Nanobody mutations against charged multivesicular body protein 1a

The target is charged multivesicular body protein 1a from a Plagiorchiida flatworm, possibly just one domain of it. The site is a helical surface, mainly residues 8 to 26 and 43 to 62, where charged and polar side chains surround a few hydrophobic ones.

Target sequence: MVSVVRKQKYRIQRDINALQLQNKRVTADIKKRAKDGRLDEAKILARELVNSRKAVSRLYAAGAHLDCIISELNYQATTSKLTNSIQSATSVMKSMSALMKVSP

Starting nanobody: QVQLVESGGGLVQPGGRLRLSCAASGFTDSIFKMQWYRQSPGTERELVAAIMTFSGYTDYGDSVKGRFTISRDNAKTTVYLEMNSLKPEDTATYYCSAVTEDGTYWGRGTQVTVSS

Predicted structure:
């Protein structure tokens, strides 16, 4: 369970890194197209950039949620609280469905 | 030769459903994100849904959240948009988009018309 959640955290970080690199390139491309008078193209790229920055913020939030899940799973493993194991696993799976791709 | 080919558009009644597909081919660089945008005449192009390549994390525009679902088939580099509870306001040209290291690529779009 913890290893699966950690792997998803790494995948989220890879997405963040890729988007941030692309955002820098899109920013430069917007400036070039605006300088060249291609304002309609620059507006489309600007909208994409705004949406991409929002996605980065949401991915950071998803990563923080996974950190909380990892901390809870480590706490349960350390304390050996068997009575909550089934309920905790169900709650983790629901949270992971919202934050991770776990279906085929 | 890079291609994005949308399919599945058409005419549907309000409350109906459609499934759009976008097949990506010819990409030599990794695709970081695949997404759907839409545009109606007289409006600006707006984000409908996006899916991140590494995590599979999905994001949706506010007006379609809960009604539309984006998914993908990694084996065929195909992305889907399941559109449920369609409204006349969903009438638009839907564009598939792939974001790569070299830039953002767009398909030519598929028309979705929701009318009684």
């Amino acid at each position: 369970m913890v290893s699966v959640v950690r792997k998803q955290k790494y995948r989220i970080q890879r997405d963040i890194n890729a988007l941030q690199l692309q955002n820098k390139r899109v920013t430069a491309d917007i400036k070039k197209r605006a300088k060249d008078g291609r304002l309609d193209e620059a507006k489309i790229l600007a909208r994409e950039l705004v949406n991409s920055r929002k996605a980065v913020s949401r991915l950071y939030a998803a990563g923080a949620h996974l950190d909380c899940i990892i901390s809870e799973l480590n706490y349960q493993a350390t304390t050996s609280k068997l009575t909550n194991s089934i309920q905790s696993a169900t709650s983790v799976m629901k949270s992971m469905s919202a934050l991770m791709k776990v279906s085929p | 030769q890079v291609q994005l080919v949308e399919s599945g558009g058409g005419l549907v009644q309000p409350g109906g459903r459609l499934r759009l597909s976008c097949a990506a081919s010819g990409f030599t660089d990794s695709i970081f994100k695949m997404q759907w945008y839409r545009q109606s005449p007289g409006t600006e192009r707006e984000l409908v849904a996006a899916i991140m390549t590494f995590s599979g994390y999905t994001d949706y525009g506010d007006s379609v959240k809960g009604r539309f679902t984006i998914s993908r088939d990694n084996a065929k580099t195909t992305v889907y948009l399941e559109m449920n509870s369609l409204k006349p306001e969903d009438t638009a040209t839907y564009y598939c988009s792939a974001v790569t290291e070299d830039g953002t690529y767009w398909g030519r779009g598929t028309q979705v018309t929701v009318s009684s």

All structures and binding effects here are computed, not measured. Numbering runs sequentially along each chain, without an antibody scheme. Mutations are always in the binder, and "the parent" is the best design so far.

1. V99→Y changes a CDR3 valine that rests against target Q22. Under this mutation, predicted binding is better, and the design becomes the parent. The tyrosine lies against target L19, Q22, V26 and S52 and hydrogen bonds to N23. The likely benefit is reach: its ring spans two helices, and its hydroxyl suits the polar residues there.

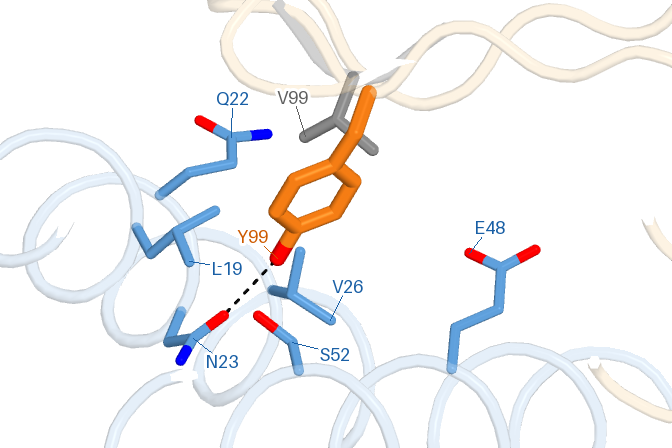
V99→Y with target L19, Q22, N23, V26, E48 and S52, showing the old side chain in gray, the new in orange and the target's residues in blue. In every panel, a dashed line is a polar contact in that particular model; the text counts only contacts that most of the models share.

2. F32→G removes a CDR1 ring that contacts target A18 and Q22. The mutation appears beneficial to predicted binding and is carried forward. Glycine only grazes the target, but binder T53 gains a backbone hydrogen bond to target D15, and binder E101 meets target L21. Perhaps the rigid ring fits poorly here, and the loops settle more easily without it.

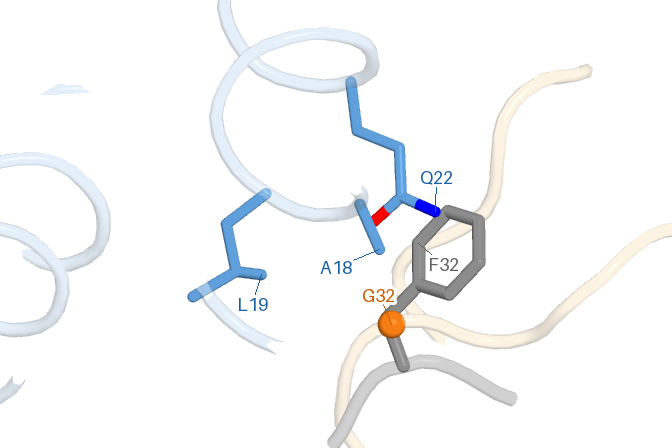
F32→G with target A18, L19 and Q22.

3. Y57→M replaces a CDR2 tyrosine lying on target R58 and L59, while T104→L replaces a CDR3 threonine that hydrogen bonds to target E48. With the parent as the baseline, the pair raises predicted affinity, and both are kept. Methionine holds the same partners, and leucine sits against target L45 and E48. Target E48 also gains a salt bridge from binder K33 and a hydrogen bond from binder Y37. Added hydrophobic contact and better pairing of that acid could both help, but neither mutation can be credited alone.

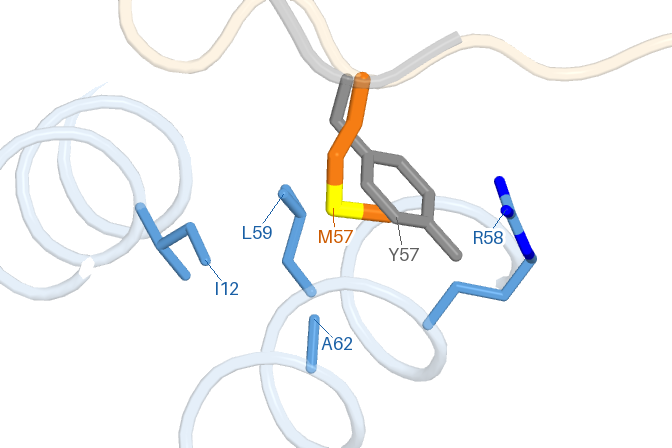
Y57→M with target I12, R58, L59 and A62.

4. S30→T, D59→K and Y99→D come together. In the parent, S30 makes a backbone hydrogen bond to target Q22, D59 forms a salt bridge with target R58, and Y99 bridges two helices. In silico, affinity declines sharply, so the parent stays. No reliable bound structure emerges, leaving the cause open. Charge repulsion is plausible, since the lysine would sit near target R58 and the aspartate near target E48.

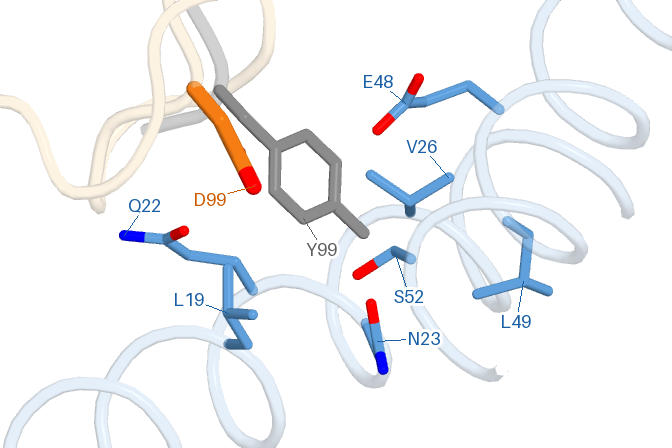
Y99→D laid onto the parent's pose, with target L19, Q22, N23, V26, E48, L49 and S52.

5. I31→L, T53→I and G56→S alter fringe residues, the first brushing target Q22 and the other two target D15. Here is the prediction: binding is about flat, and the parent stays. All three remain marginal, with the serine now skimming target K101, which probably explains why so little changes.

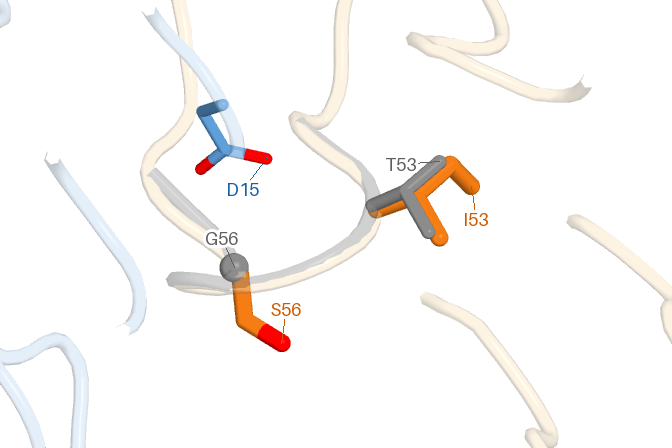
G56→S and T53→I with target D15.

6. T53→S trims a methyl group from a CDR2 residue in faint contact with target D15. This form is predicted to grip the target about as tightly and is not kept. Serine makes the same faint contact. With isoleucine also tolerated in design 5, this side chain seems to matter little.

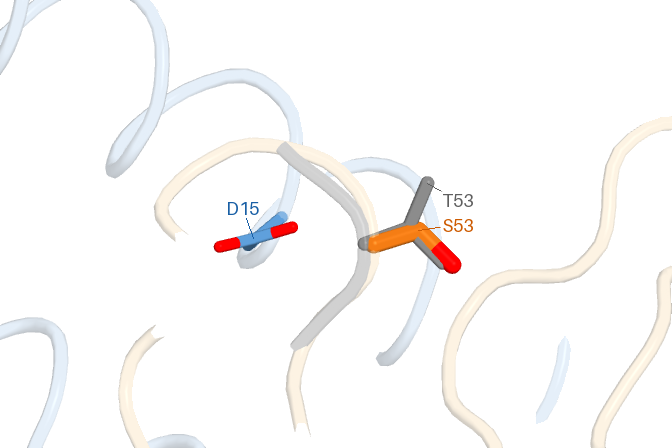
T53→S with target D15.

7. D102→S removes a charge from a CDR3 position with no lasting target contact. Under this mutation, modelled binding is essentially unaffected, and the parent stands. Serine finds no steady partner either, so there is presumably little to gain or lose.

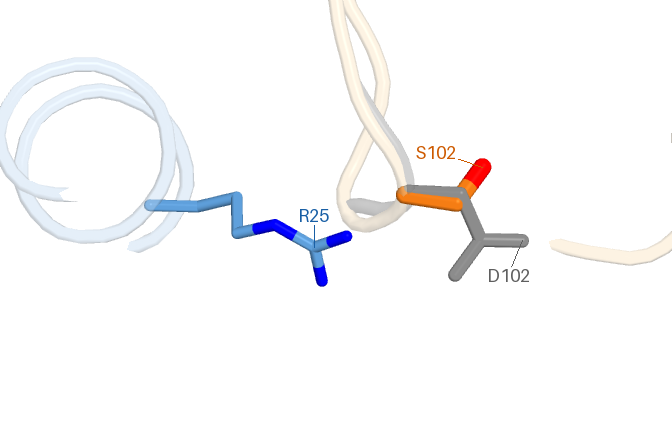
D102→S with target R25.

8. T100→D puts an acid in place of a CDR3 threonine that just reaches target Q22. It appears inconsequential for predicted binding and is dropped. The aspartate brushes target R25 without forming a salt bridge. Binder Y99 gains a hydrogen bond to target E48 while binder Q35 loses one, and Y99 gives up target L19 and the N23 backbone. Nearby opposite charges apparently offer no automatic gain.

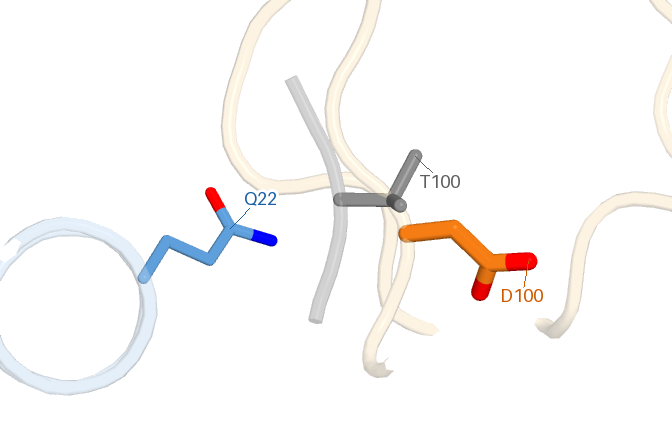
T100→D with target Q22.

9. T58→P changes a CDR2 residue whose backbone hydrogen bonds to target R58. Predicted affinity stays near the parent's baseline, and the threonine is retained. Proline loses that bond and only skims target M100 and K101, suggesting that the bond contributes little.

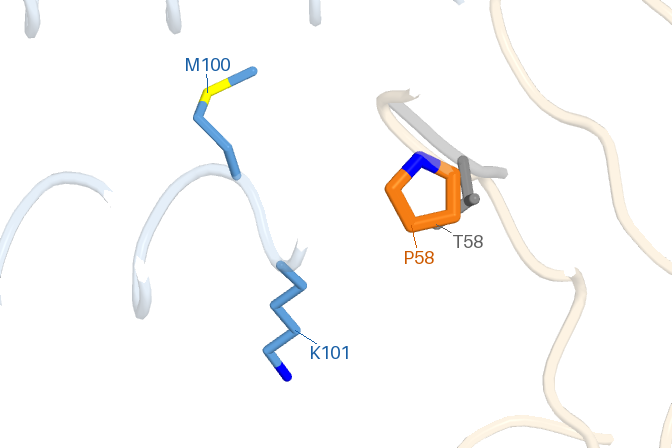
T58→P with target M100 and K101.

10. I31→V, S55→D and D59→M are combined. I31 is peripheral and D59 pairs with target R58, while S55 nestles against target R11 and I12 and hydrogen bonds to Q8 and D15. In silico, affinity falls far below the parent's, and the design is discarded. There is no trustworthy bound structure to inspect. My main suspect is the acid placed beside target D15, although the lost salt bridge or the combination could contribute.

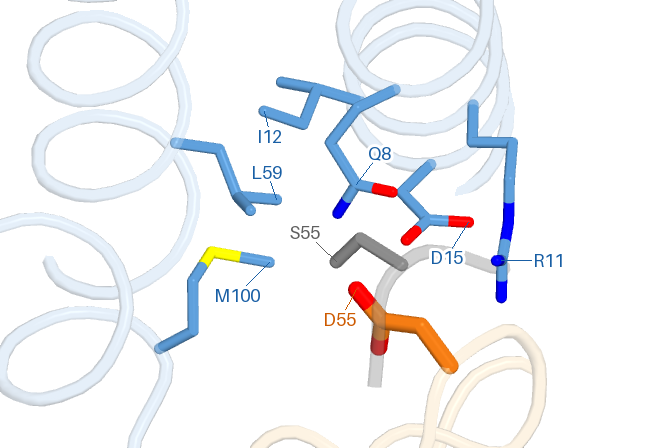
S55→D with target Q8, R11, I12, D15, L59 and M100.

11. G32→S adds a small side chain where glycine lightly touches target D15, A18, L19 and Q22. The computed call is that binding is flat, so the parent stays. Serine hydrogen bonds to target Q22, while binder E101 loses target L21 and binder M57 trades target R58 for I12. An exposed hydrogen bond may be worth little, since water can satisfy the same groups.

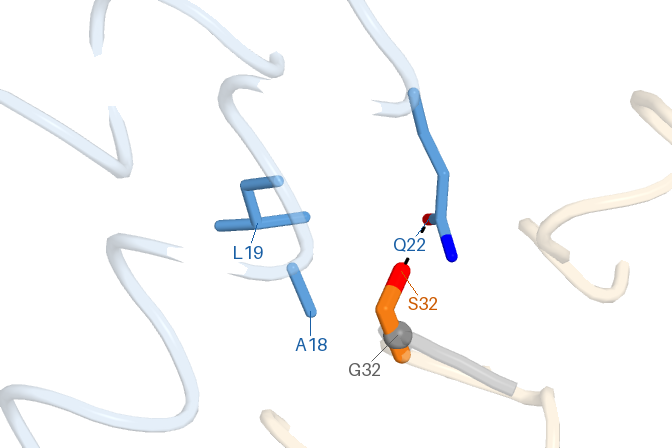
G32→S with target A18, L19 and Q22.

12. M52→V, F54→D and Y99→L replace three well-connected residues. M52 contacts target D15, A55 and L59, F54 lies across target R11, R14 and D15, and Y99 spans the two helices. This form is predicted to hold on about as tightly as the parent and is not adopted. Valine keeps only target D15, and leucine only Q22. The aspartate retains the backbone hydrogen bond to target D15 and forms a salt bridge with R14, though it sits close to D15's like charge. That bridge may offset the lost packing, but the contacts don't fully explain the tie.

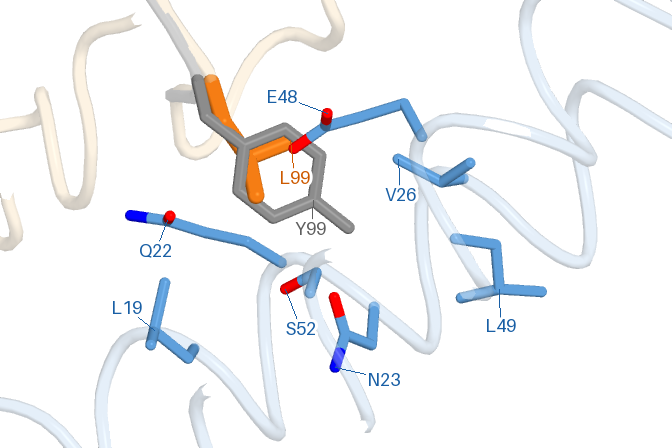
Y99→L with target L19, Q22, N23, V26, E48, L49 and S52.

13. D29→S, G32→Q and D59→Q change, respectively, a residue with no steady contact, the lightly touching glycine and the partner of target R58. Under these mutations, predicted binding is better, and this becomes the parent. Binder S29 still has no partner, and Q32 rests on target A18 and L19. Binder Q59 gives up the salt bridge, instead contacting target A55 and hydrogen bonding to the N51 backbone. Glutamine's flexible, polar side chain may suit both spots, though the credit can't be divided. The salt bridge is evidently dispensable here, so its loss alone is an unlikely explanation for designs 4 and 10.

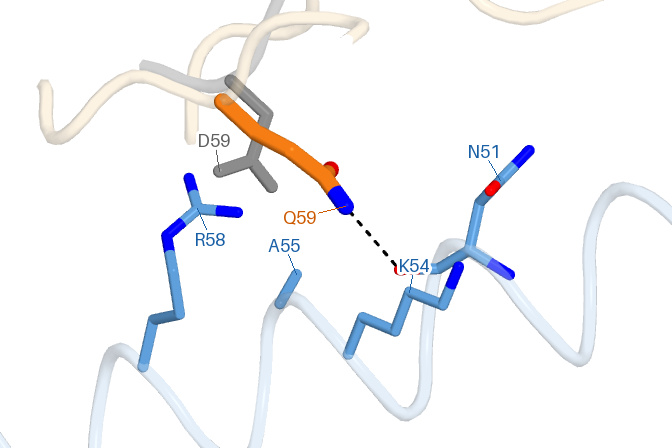
D59→Q with target N51, K54, A55 and R58.

14. S55→E, G56→R and L104→P replace the serine bonded to target Q8 and D15, a glycine grazing target D15 and K101, and the leucine on target L45 and E48. The set appears severely detrimental to predicted binding and is dropped. With no dependable bound structure, each mutation is suspect. Glutamate could crowd and repel target D15, arginine could repel target K101, and proline could distort CDR3.

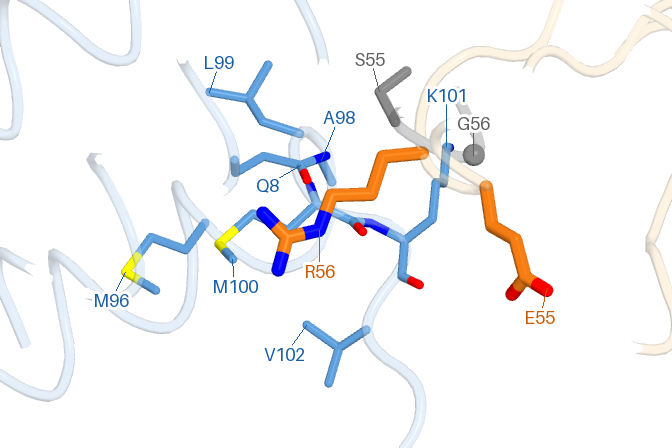
S55→E and G56→R laid onto the parent's pose, with target Q8, M96, A98, L99, M100, K101 and V102.

15. S55→T adds one methyl group to the serine tucked among target Q8, R11, I12 and D15. Against the parent, it lowers predicted affinity, so serine stays. Threonine keeps the hydrogen bonds to target D15 and reaches M100, but loses the backbone bond to Q8. Binder Q32, M52 and M57 also lose target L19, L59 and A62, respectively. The spot seems too tight for a larger side chain, which also fits designs 10 and 14.

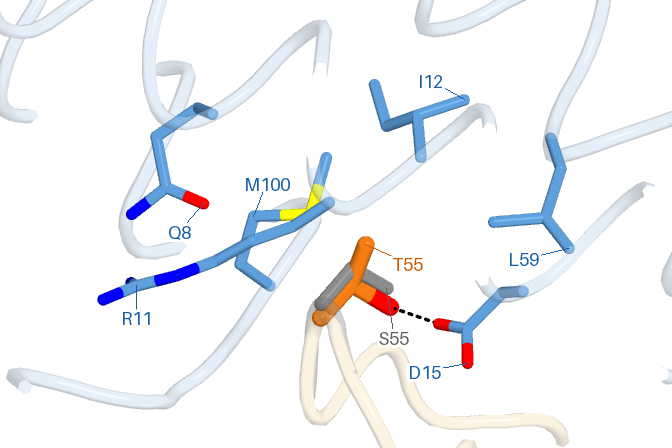
S55→T with target Q8, R11, I12, D15, L59 and M100.

16. S55→T is paired with L104→Y, changing both that serine and the leucine on target L45 and E48. In silico, affinity declines steeply, and the parent is retained. The binder shifts on the target, and threonine again lacks the bond to target Q8. Tyrosine leaves the leucine's partners and hydrogen bonds to target D29. Since S55→T alone costs less, the tyrosine probably adds to the damage, perhaps because its ring cannot fit where leucine does.

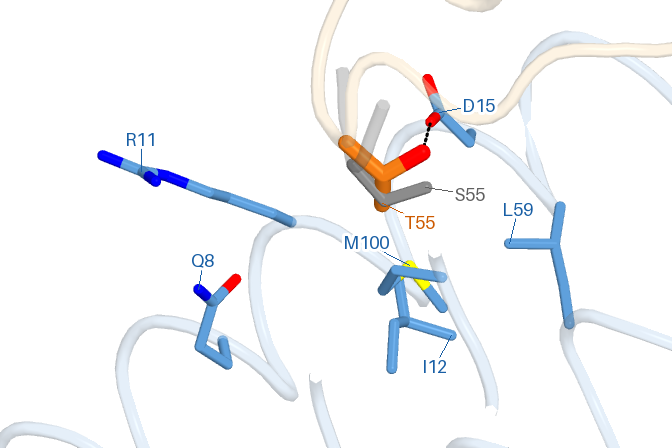
S55→T in the double mutant, with target Q8, R11, I12, D15, L59 and M100.

The best overall is design 13, carrying D29→S, F32→Q, Y57→M, D59→Q, V99→Y and T104→L relative to the start. It is predicted to bind far better than the starting nanobody, with a confidently modelled interface.

Final sequence: QVQLVESGGGLVQPGGRLRLSCAASGFTSSIQKMQWYRQSPGTERELVAAIMTFSGMTQYGDSVKGRFTISRDNAKTTVYLEMNSLKPEDTATYYCSAYTEDGLYWGRGTQVTVSS

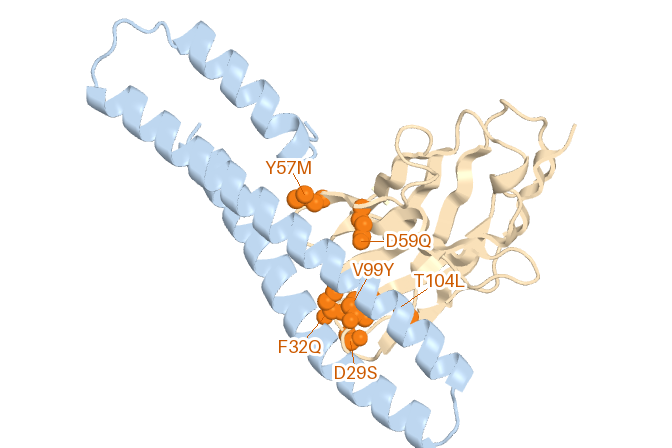
The final complex, with the target in pale blue, the binder in pale orange and side chains that differ from the start as orange spheres.

So what does this target want? The predictions favor a small serine at binder 55, bonded to target Q8 and D15, with binder M52 and M57 covering the hydrophobic patch around target L59. They favor tyrosine over valine at binder 99, reaching across target L19, Q22 and V26, although design 12 tolerates leucine there alongside smaller residues at 52 and 54. The best model also places leucine at binder 104 against target L45, and glutamines at binder 32 and 59. Binder K33, Q35 and Y37 pair with target E48, and binder E44 with target R47, though none of these four is tested by mutation. Binder 31, 53, 58, 100 and 102 seem to offer little leverage.

The predictions argue against enlarging binder 55 and against phenylalanine at 32 or tyrosine at 104. Less certainly, because they appear only in combinations, they disfavor proline at 104 and charges facing like charges, such as acids at 55 or 99 and bases at 56 or 59.